# Antibody substitutions against a Cro/C1-type helix-turn-helix protein

The target is a Cro/C1-type HTH DNA-binding domain protein.

Target sequence: MYHVDVNKLNGKIAERNTTKEALADAIGINRSTFYRRLKTSTLTIRDIHGICKELSLTANEAVEIFLAA

Starting antibody Fv, numbered sequentially along each chain: VH: EVQLVESGGGLVQPGGSLRLSCVASGLTSDRIRSSWVRQAPGKGLEWVSAIISYLGYIYYSDSVKGRFTISRDSSMNTLYLQMDSLRVEDTAVYFCARRIVRPASNPPGPSDDSDYWGQGTLVTVSS VL: QSVVTQPPSVSAAPGQKVTISCSGGSFDDKYVGVSWYQQLPGTAPKLLIYDNNKRASGIPDRFSGSKSGTSATLDITGLQTGDEADYYCGTPNEDDSGEVFGGGTKLTVL

The two are predicted to dock like this:
């Protein structure tokens, strides 16, 4: 069973000197929808691709964040 | 100075087609969120469609889904709206709106989310 | 989606203050930002306020916005005859990149 590791995601957001709100705006997701999808682990493939691009995540980082066991 | 000019409106019968264009000048970024918004005569604003050019994401309102197609040229200066299977309810002035979007990695600042609008082009669908 | 409601009209004298209201069920969510637009007769809309209370570039501080509960307001002070326009509030759609607009409020300056 996979889930989003929100703590690691928050760590990368902070490392990039940004916020979840700015990230949501940049990838074109309604902010409330973004928070709900994070909480319920229902991010779409589009969401994940946009997050990876905007935060410049490596493949290993993306696996650790979005495919956490 | 950013300027947006819409064109392609006109009179068309129900079931017909029109292609709207929006030509931009003075844009300083290719990170653009582009939208079509319409206003029926004497009515309010209604969002129609959007494209996030730097991600390639396209969205439609339920009222036009399956009938309208938003697109852009490779230069990003021209936005299109292909309107098929037009109905009387589609009669409106169609506005092009564009917003330059900063990368998430830049610190938040006084956001002037530069929101540019054209003057609109009239589409009349009448039998 | 959500219904966003505005009164159809308001009026006030030059130099006075006017408040234009906007209500929506989603406004109670702290992450929902309300925008305000001015549409002068025969022209395109112009962004005045975004994120509830932030003025767009070049907008004078006599325009201000706020949101509380399910209600948002646009306050205009020092009314001028050039402020006669239609005013729209807007809020993001839940599942896409779109916007839900209120029905608009016609401001008359008498």
């Amino acid at each position: 069973m996979y889930h989003v590791d929100v703590n690691k995601l928050n760590g990368k957001i902070a490392e990039r000197n940004t916020t979840k709100e700015a990230l949501a705006d940049a990838i074109g997701i309604n902010r409330s929808t973004f928070y709900r999808r994070l909480k319920t682990s229902t991010l779409t493939i589009r969401d994940i691709h946009g997050i990876c691009k905007e935060l410049s995540l490596t493949a290993n980082e993306a696996v650790e964040i979005f495919l956490a066991a | 100075e950013v300027q947006l000019v819409e064109s392609g409106g006109g009179l068309v019968q129900p079931g017909g087609s029109l292609r709207l264009s929006c030509v931009a000048s003075g844009l300083t970024s290719d990170r653009i969120r582009s939208s079509w918004v319409r206003q029926a005569p004497g009515k309010g604003l209604e969002w129609v469609s959007a494209i996030i050019s730097y991600l390639g994401y396209i969205y439609y309102s339920d009222s036009v889904k399956g009938r309208f197609t938003i697109s852009r040229d490779s230069s990003m200066n021209t936005l299109y709206l292909q309107m098929d299977s037009l109905r009387v309810e589609d009669t409106a002035v169609y506005f092009c709106a564009r917003r330059i979007v900063r990368p998430a990695s830049n610190p938040p600042g006084p956001s002037d989310d530069s929101d540019y609008w054209g003057q609109g082009t009239l589409v009349t669908v009448s039998s | 989606q959500s219904v966003v409601t505005q009164p159809p009209s308001v009026s006030a004298a030059p130099g006075q203050k006017v408040t234009i209201s906007c209500s929506g069920g989603s406004f109670d969510d702290k992450y929902v930002g309300v925008s305000w637009y001015q549409q002068l007769p025969g022209t395109a809309p112009k962004l005045l306020i975004y994120d509830n209370n932030k003025r767009a570039s070049g907008i004078p501080d006599r325009f201000s916005g706020s949101k509380s509960g399910t209600s948002a307001t646009l306050d205009i002070t020092g009314l001028q005859t050039g402020d006669e326009a239609d005013y729209y509030c807007g809020t993001p759609n839940e599942d896409d990149s779109g916007e839900v607009f209120g029905g608009g409020t016609k401001l008359t300056v008498l």

All structures and binding outcomes here are computed, and none has been tested by experiment.

## The heavy and light loops

What does heavy Arg33Lys + light Glu94Lys do to the starting design, the first baseline? Predicted binding is about the same, so the baseline stays. In CDR-H1, Arg33 only grazes target Gly28, and lysine finds no stable partner. In CDR-L3, position 94 keeps its backbone hydrogen bond to target Thr33 and adds one to target Arg36, while heavy Ser105 gains a bond to the backbone of target Glu54. Position 94 binds through its main chain, which may explain why it tolerates a reversal of charge.

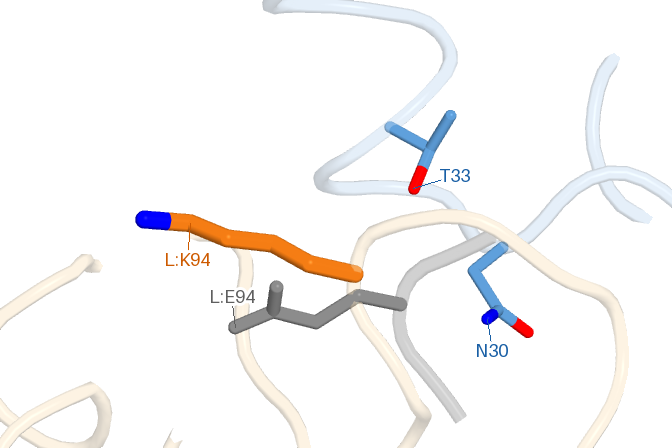
Light Glu94Lys beside target Asn30 and Thr33, with the old side chain in gray, the new one in orange and target residues in blue. Throughout, dashed lines are the polar contacts of just the one model drawn; the discussion ignores those that don't recur across predictions.

How does heavy Tyr54Ile + light Asp51Ser fare? Predicted binding is far weaker, and the pair is dropped. Tyr54 in CDR-H2 packs against target Ala26 and hydrogen-bonds to its backbone, while its own backbone bonds to target Lys53. Asp51 in CDR-L2 forms a salt bridge with target Arg31. Isoleucine lacks the ring and hydroxyl, and serine lacks the charge. Either loss could matter, but the modeled complex is too uncertain to show new contacts.

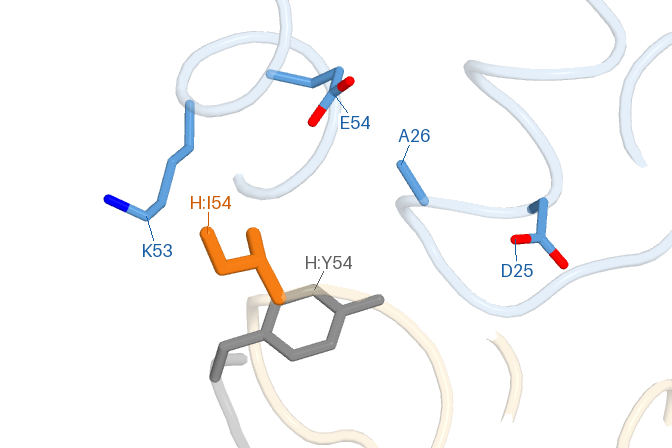
Heavy Tyr54Ile near target Asp25, Ala26, Lys53 and Glu54.

What follows from heavy Pro103Val + light Ser97Thr? The pair is computed to be strongly unfavorable and is discarded. Pro103 in CDR-H3 merely brushes target Glu54, and Ser97 in CDR-L3 has no lasting target contact, so the old contacts do not explain the result. The new design has no reliable placement. Proline restricts backbone motion, and one possibility is that it holds CDR-H3 in a useful shape.

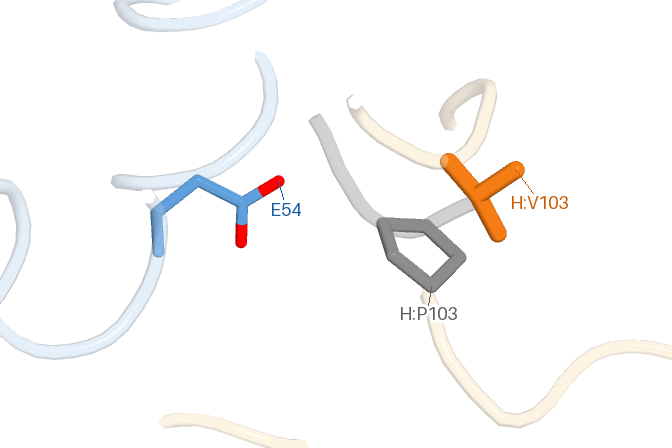
Heavy Pro103Val next to target Glu54.

What is the effect of heavy Pro108Tyr + light Tyr31Phe? It is predicted to be harmless but no real gain, leaving the baseline in place. Position 108 in CDR-H3 makes no steady contact with either side chain. In CDR-L1, Tyr31 packs against target Arg31, Ser32 and Tyr35, and phenylalanine keeps the contacts with Ser32 and Tyr35. Heavy Leu55 also gains packing with target Lys53. The ring at light 31 seems able to do much of its work without the hydroxyl.

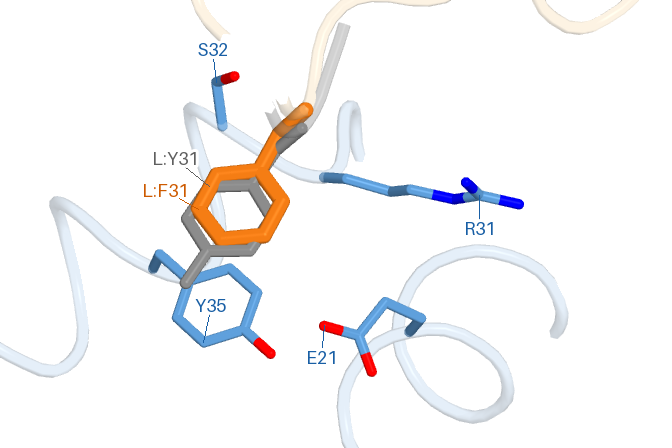
Light Tyr31Phe among target Glu21, Arg31, Ser32 and Tyr35.

How does heavy Pro103Leu + light Asn93Met compare with the baseline? Predicted binding is weaker, and neither substitution is kept. Pro103 has only its glancing contact with target Glu54, and Asn93 in CDR-L3 bonds through its backbone to target Asn30. The new contacts cannot be modeled with confidence. Both replacements of Pro103 accompany a predicted loss, which fits a role in shaping the loop, although each comes with a light-chain substitution that could be responsible.

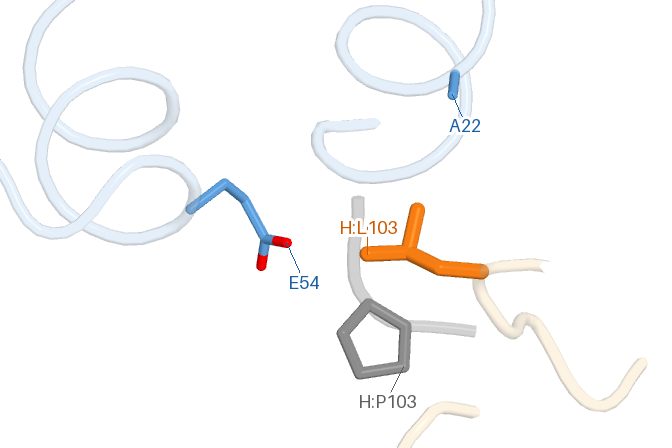
Heavy Pro103Leu near target Ala22 and Glu54, with the variant laid onto the earlier design's pose.

## CDR-H2 and its neighbors

What happens with heavy Tyr54Phe + heavy Val101Ile? The computed effect is roughly neutral, so the baseline holds. Phe54 loses the tyrosine's hydrogen bonds and only skims target Ala26, Ile27, Lys53 and Glu54. In CDR-H3, Val101 is in marginal contact with target Asp25 and Ala26, whereas the larger isoleucine packs against Ala26. Heavy Leu55 and Gly56 gain backbone bonds to target Arg46, Leu55 packs on target Gly50, and light Tyr31 loses its packing with target Ser32. The gains may offset the losses.

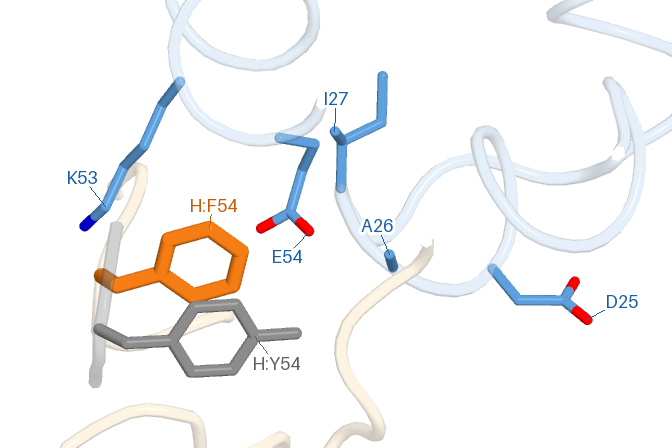
Heavy Tyr54Phe with target Asp25, Ala26, Ile27, Lys53 and Glu54.

And what about heavy Tyr54Phe + heavy Tyr59Thr? This combination is predicted to be harmful and is set aside. It removes the hydroxyl that links Tyr54 to target Ala26, along with the ring of Tyr59, a CDR-H2 residue that lightly touches target Arg46. No dependable binding arrangement emerges. Since Phe54 is tolerated alongside Ile101, either Thr59 is costly or Phe54 needs a compensating partner.

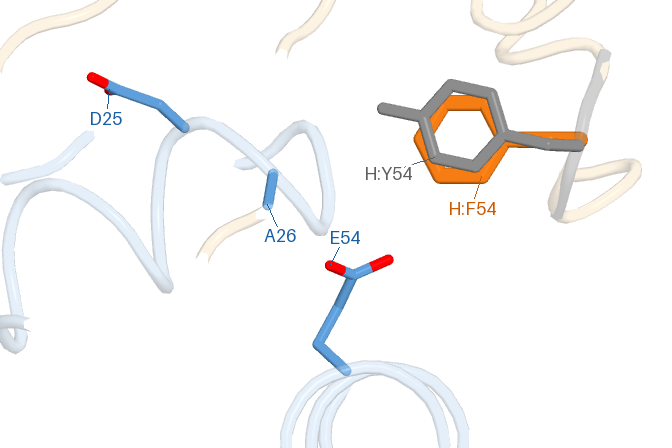
Heavy Tyr54Phe beside target Asp25, Ala26 and Glu54.

Where does heavy Ile58His + light Val32Ala leave the design? Predicted binding is essentially unchanged, and the pair is not adopted. Ile58 in CDR-H2 grazes target Arg46, while His58 bonds to it through the main chain. Light position 32 in CDR-L1 stays at the fringe of target Ser32. Elsewhere, heavy Arg99 gains a salt bridge with target Asp25, light Tyr31 a backbone bond to target Arg31, and light Ser97 a bond to the backbone of target Gly28. These added contacts bring no clear predicted benefit.

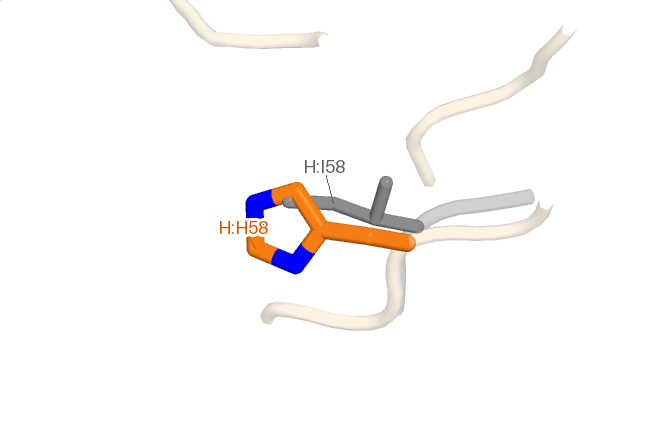
Heavy Ile58His, with no target residue close enough to be drawn.

What does heavy Ile52Tyr do by itself? Predicted binding is stronger, and this design becomes the baseline. Ile52 in CDR-H2 packs only against target Gly28. Tyrosine spreads across target Ala26, Ile27 and Gly28 and hydrogen-bonds to the backbone of Ala26. Heavy Tyr54 gives up its Ala26 contacts and its backbone bond to target Lys53, instead packing on Lys53 and bonding to target Glu54. Heavy Leu55 gains packing with target Gly50.

The small side chains of target Ala26 and Gly28 leave the backbone accessible at this helix end, which plausibly suits a flat ring tipped with a hydroxyl. As the only substitution, Tyr52 can take the credit.

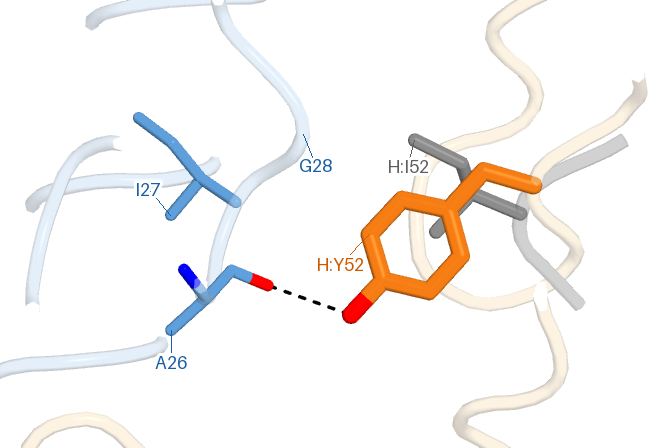
Heavy Ile52Tyr against target Ala26, Ile27 and Gly28.

How does the new baseline respond to heavy Tyr52Arg + heavy Ala104Pro? The pair is computed to be unfavorable, so Tyr52 and Ala104 remain. Arginine puts a flexible, charged chain in place of the ring covering target Ala26 to Gly28. Ala104 in CDR-H3 packs on target Leu23 and Glu54 and makes backbone bonds to target Thr18 and Glu54, and proline has no backbone NH to donate. Either change could disrupt the fit, but the resulting structure is too uncertain to tell.

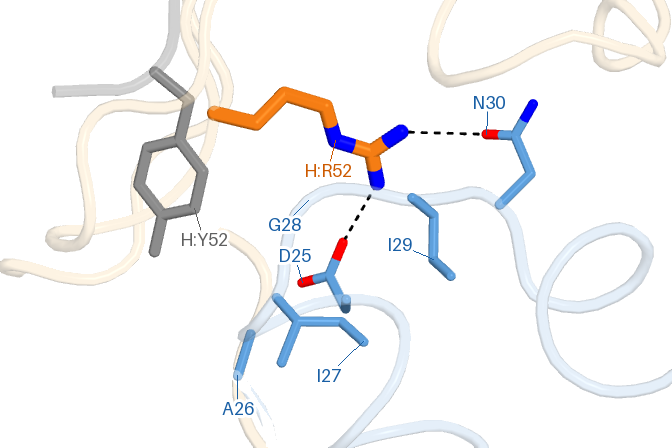
Heavy Tyr52Arg alongside target Asp25, Ala26, Ile27, Gly28, Ile29 and Asn30.

## Contacts around the target's Gly28, Arg31 and Glu54

What comes of heavy Arg33Lys + heavy Ile58Thr? The pair is predicted to be helpful, and both substitutions are carried forward. Neither old residue has a steady target contact in this baseline. Lys33 now bonds to the backbone of target Gly28, and the backbone of Thr58 bonds to target Arg46. Heavy Tyr54 regains its backbone bond to target Lys53, light Pro92 packs on target Asn30, and light Glu94 adds a backbone bond to target Arg36. Bonds from heavy Gly56 to target Arg46 and heavy Tyr57 to target Asp47 disappear, as does heavy Ala104's packing on target Leu23.

Lys33 finds no partner in the first design that carries it, so its new bond may depend on neighbors such as Tyr52. The separate contributions of Lys33 and Thr58 are unknown.

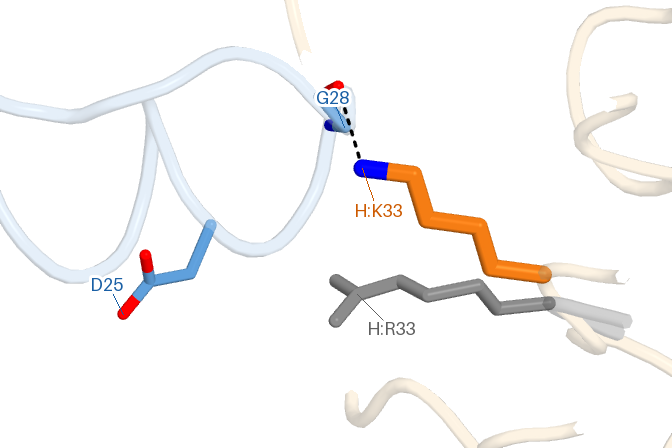
Heavy Arg33Lys near target Asp25 and Gly28.

What is the outcome of light Asp51Gln + light Glu94Asp? Predicted binding is stronger, making this the next baseline. Gln51 gives up the salt bridge with target Arg31 and retains only a faint contact. The shorter Asp94 keeps the backbone bond to target Arg36 but loses the one to target Thr33. These losses do not explain the gain, though they suggest that the salt bridge is dispensable in this setting.

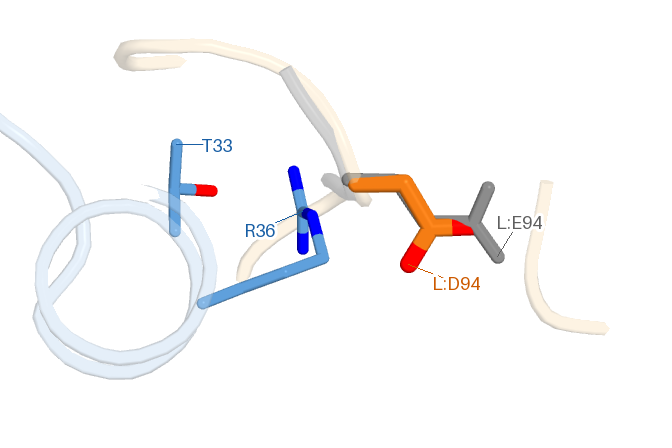
Light Glu94Asp beside target Thr33 and Arg36.

How does heavy Thr58Ile + heavy Val101Ile turn out? It is computed to be unfavorable and is not retained. Back at isoleucine, position 58 loses its backbone bond to target Arg46, while position 101 packs on target Ala26 with either side chain. Heavy Tyr54 loses its backbone bond to target Lys53 and its packing on target Glu54. Heavy Tyr57 trades a bond to target His49 for one to the backbone of target Arg46, and light Gln51 gains packing on target Arg31. Ile101 is tolerated in an earlier design, so suspicion falls on the loss of Thr58, which may help position CDR-H2.

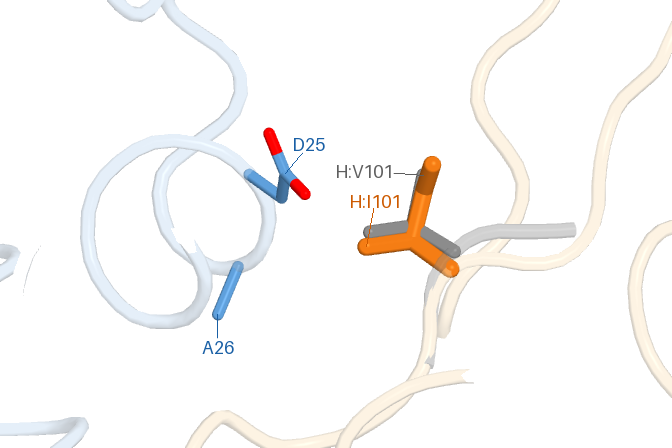
Heavy Val101Ile next to target Asp25 and Ala26.

What does heavy Ala104Tyr do alone? The substitution is predicted to be harmful, and alanine stays. Ala104 packs on target Thr18 and Glu54 and bonds to both through its backbone. Tyrosine packs more widely, on target Arg16, Thr18, Ala22, Glu54 and Leu55, and bonds to the backbone of Glu54. However, the original backbone bonds vanish, and heavy Val101 loses its packing on target Ala26. The bulky ring probably displaces a loop that alanine lets sit close to the target.

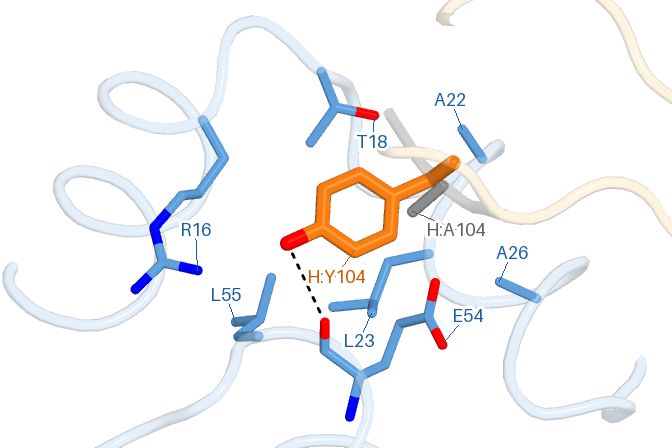
Heavy Ala104Tyr among target Arg16, Thr18, Ala22, Leu23, Ala26, Glu54 and Leu55.

What results from light Gln51Asp + light Asp95Lys? The pair is computed to be favorable, and both substitutions are kept. Asp51 restores the salt bridge with target Arg31. In CDR-L3, Lys95 makes the same backbone bonds to target Asn30 and Thr33 as aspartate does. Bonds from heavy Tyr57 to target His49 and from light Ser97 to the backbone of target Gly28 are lost. The restored charge pair is a plausible source of the gain, but its effect cannot be separated from that of Lys95.

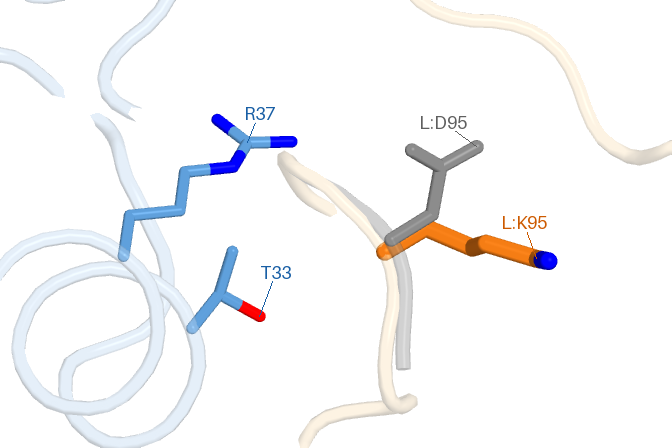
Light Asp95Lys near target Thr33 and Arg37.

## The whole interface

That last design is the best overall, with a confidently modeled interface and predicted binding far stronger than at the start. It carries heavy Arg33Lys + Ile52Tyr + Ile58Thr and light Glu94Asp + Asp95Lys, with light Asp51 back as it began.

Final sequence: VH: EVQLVESGGGLVQPGGSLRLSCVASGLTSDRIKSSWVRQAPGKGLEWVSAIYSYLGYTYYSDSVKGRFTISRDSSMNTLYLQMDSLRVEDTAVYFCARRIVRPASNPPGPSDDSDYWGQGTLVTVSS VL: QSVVTQPPSVSAAPGQKVTISCSGGSFDDKYVGVSWYQQLPGTAPKLLIYDNNKRASGIPDRFSGSKSGTSATLDITGLQTGDEADYYCGTPNDKDSGEVFGGGTKLTVL

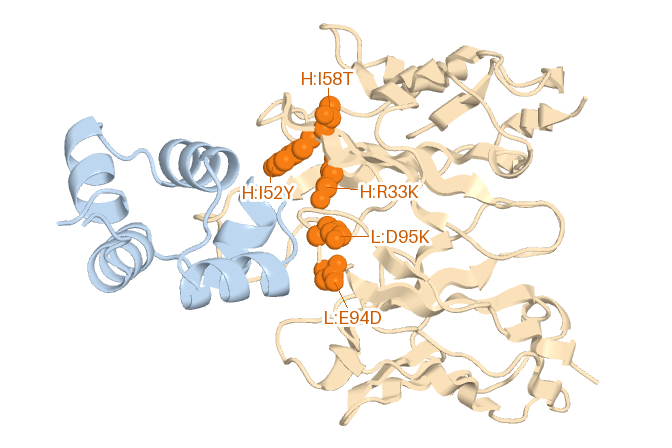
The whole final complex, with the target in pale blue, the binder in pale orange and side chains that differ from the start as orange spheres.

At target Ala26 to Gly28, the predictions favor tyrosine at heavy 52, the only gain traced to a single substitution. Around it, heavy Lys33 bonds to the target backbone, and hydrophobic heavy Leu55 and Val101 supply packing. Heavy Tyr54 and Arg31 engage the target's Lys53 and Glu54 patch, while heavy Tyr57 and the small, polar Thr58 meet target Arg46. Heavy 104 is best left as alanine, with its backbone free to bond to target Thr18 and Glu54.

On the light chain, the favored design has an aromatic ring at 31 against target Ser32 and Tyr35, and aspartates at 51 and 96 opposite target Arg31 and Arg37, though the Asp51 bridge appears optional. CDR-L3 holds target Asn30, Thr33 and Arg36 largely through its backbone, and positions 94 and 95 accept either charge.

The predictions argue against a bulky ring at heavy 104. Less firmly, because the evidence comes from paired substitutions, they also discourage replacing heavy Pro103, putting proline at heavy 104, removing the ring at heavy 52, 54 or 59, and returning heavy 58 to isoleucine.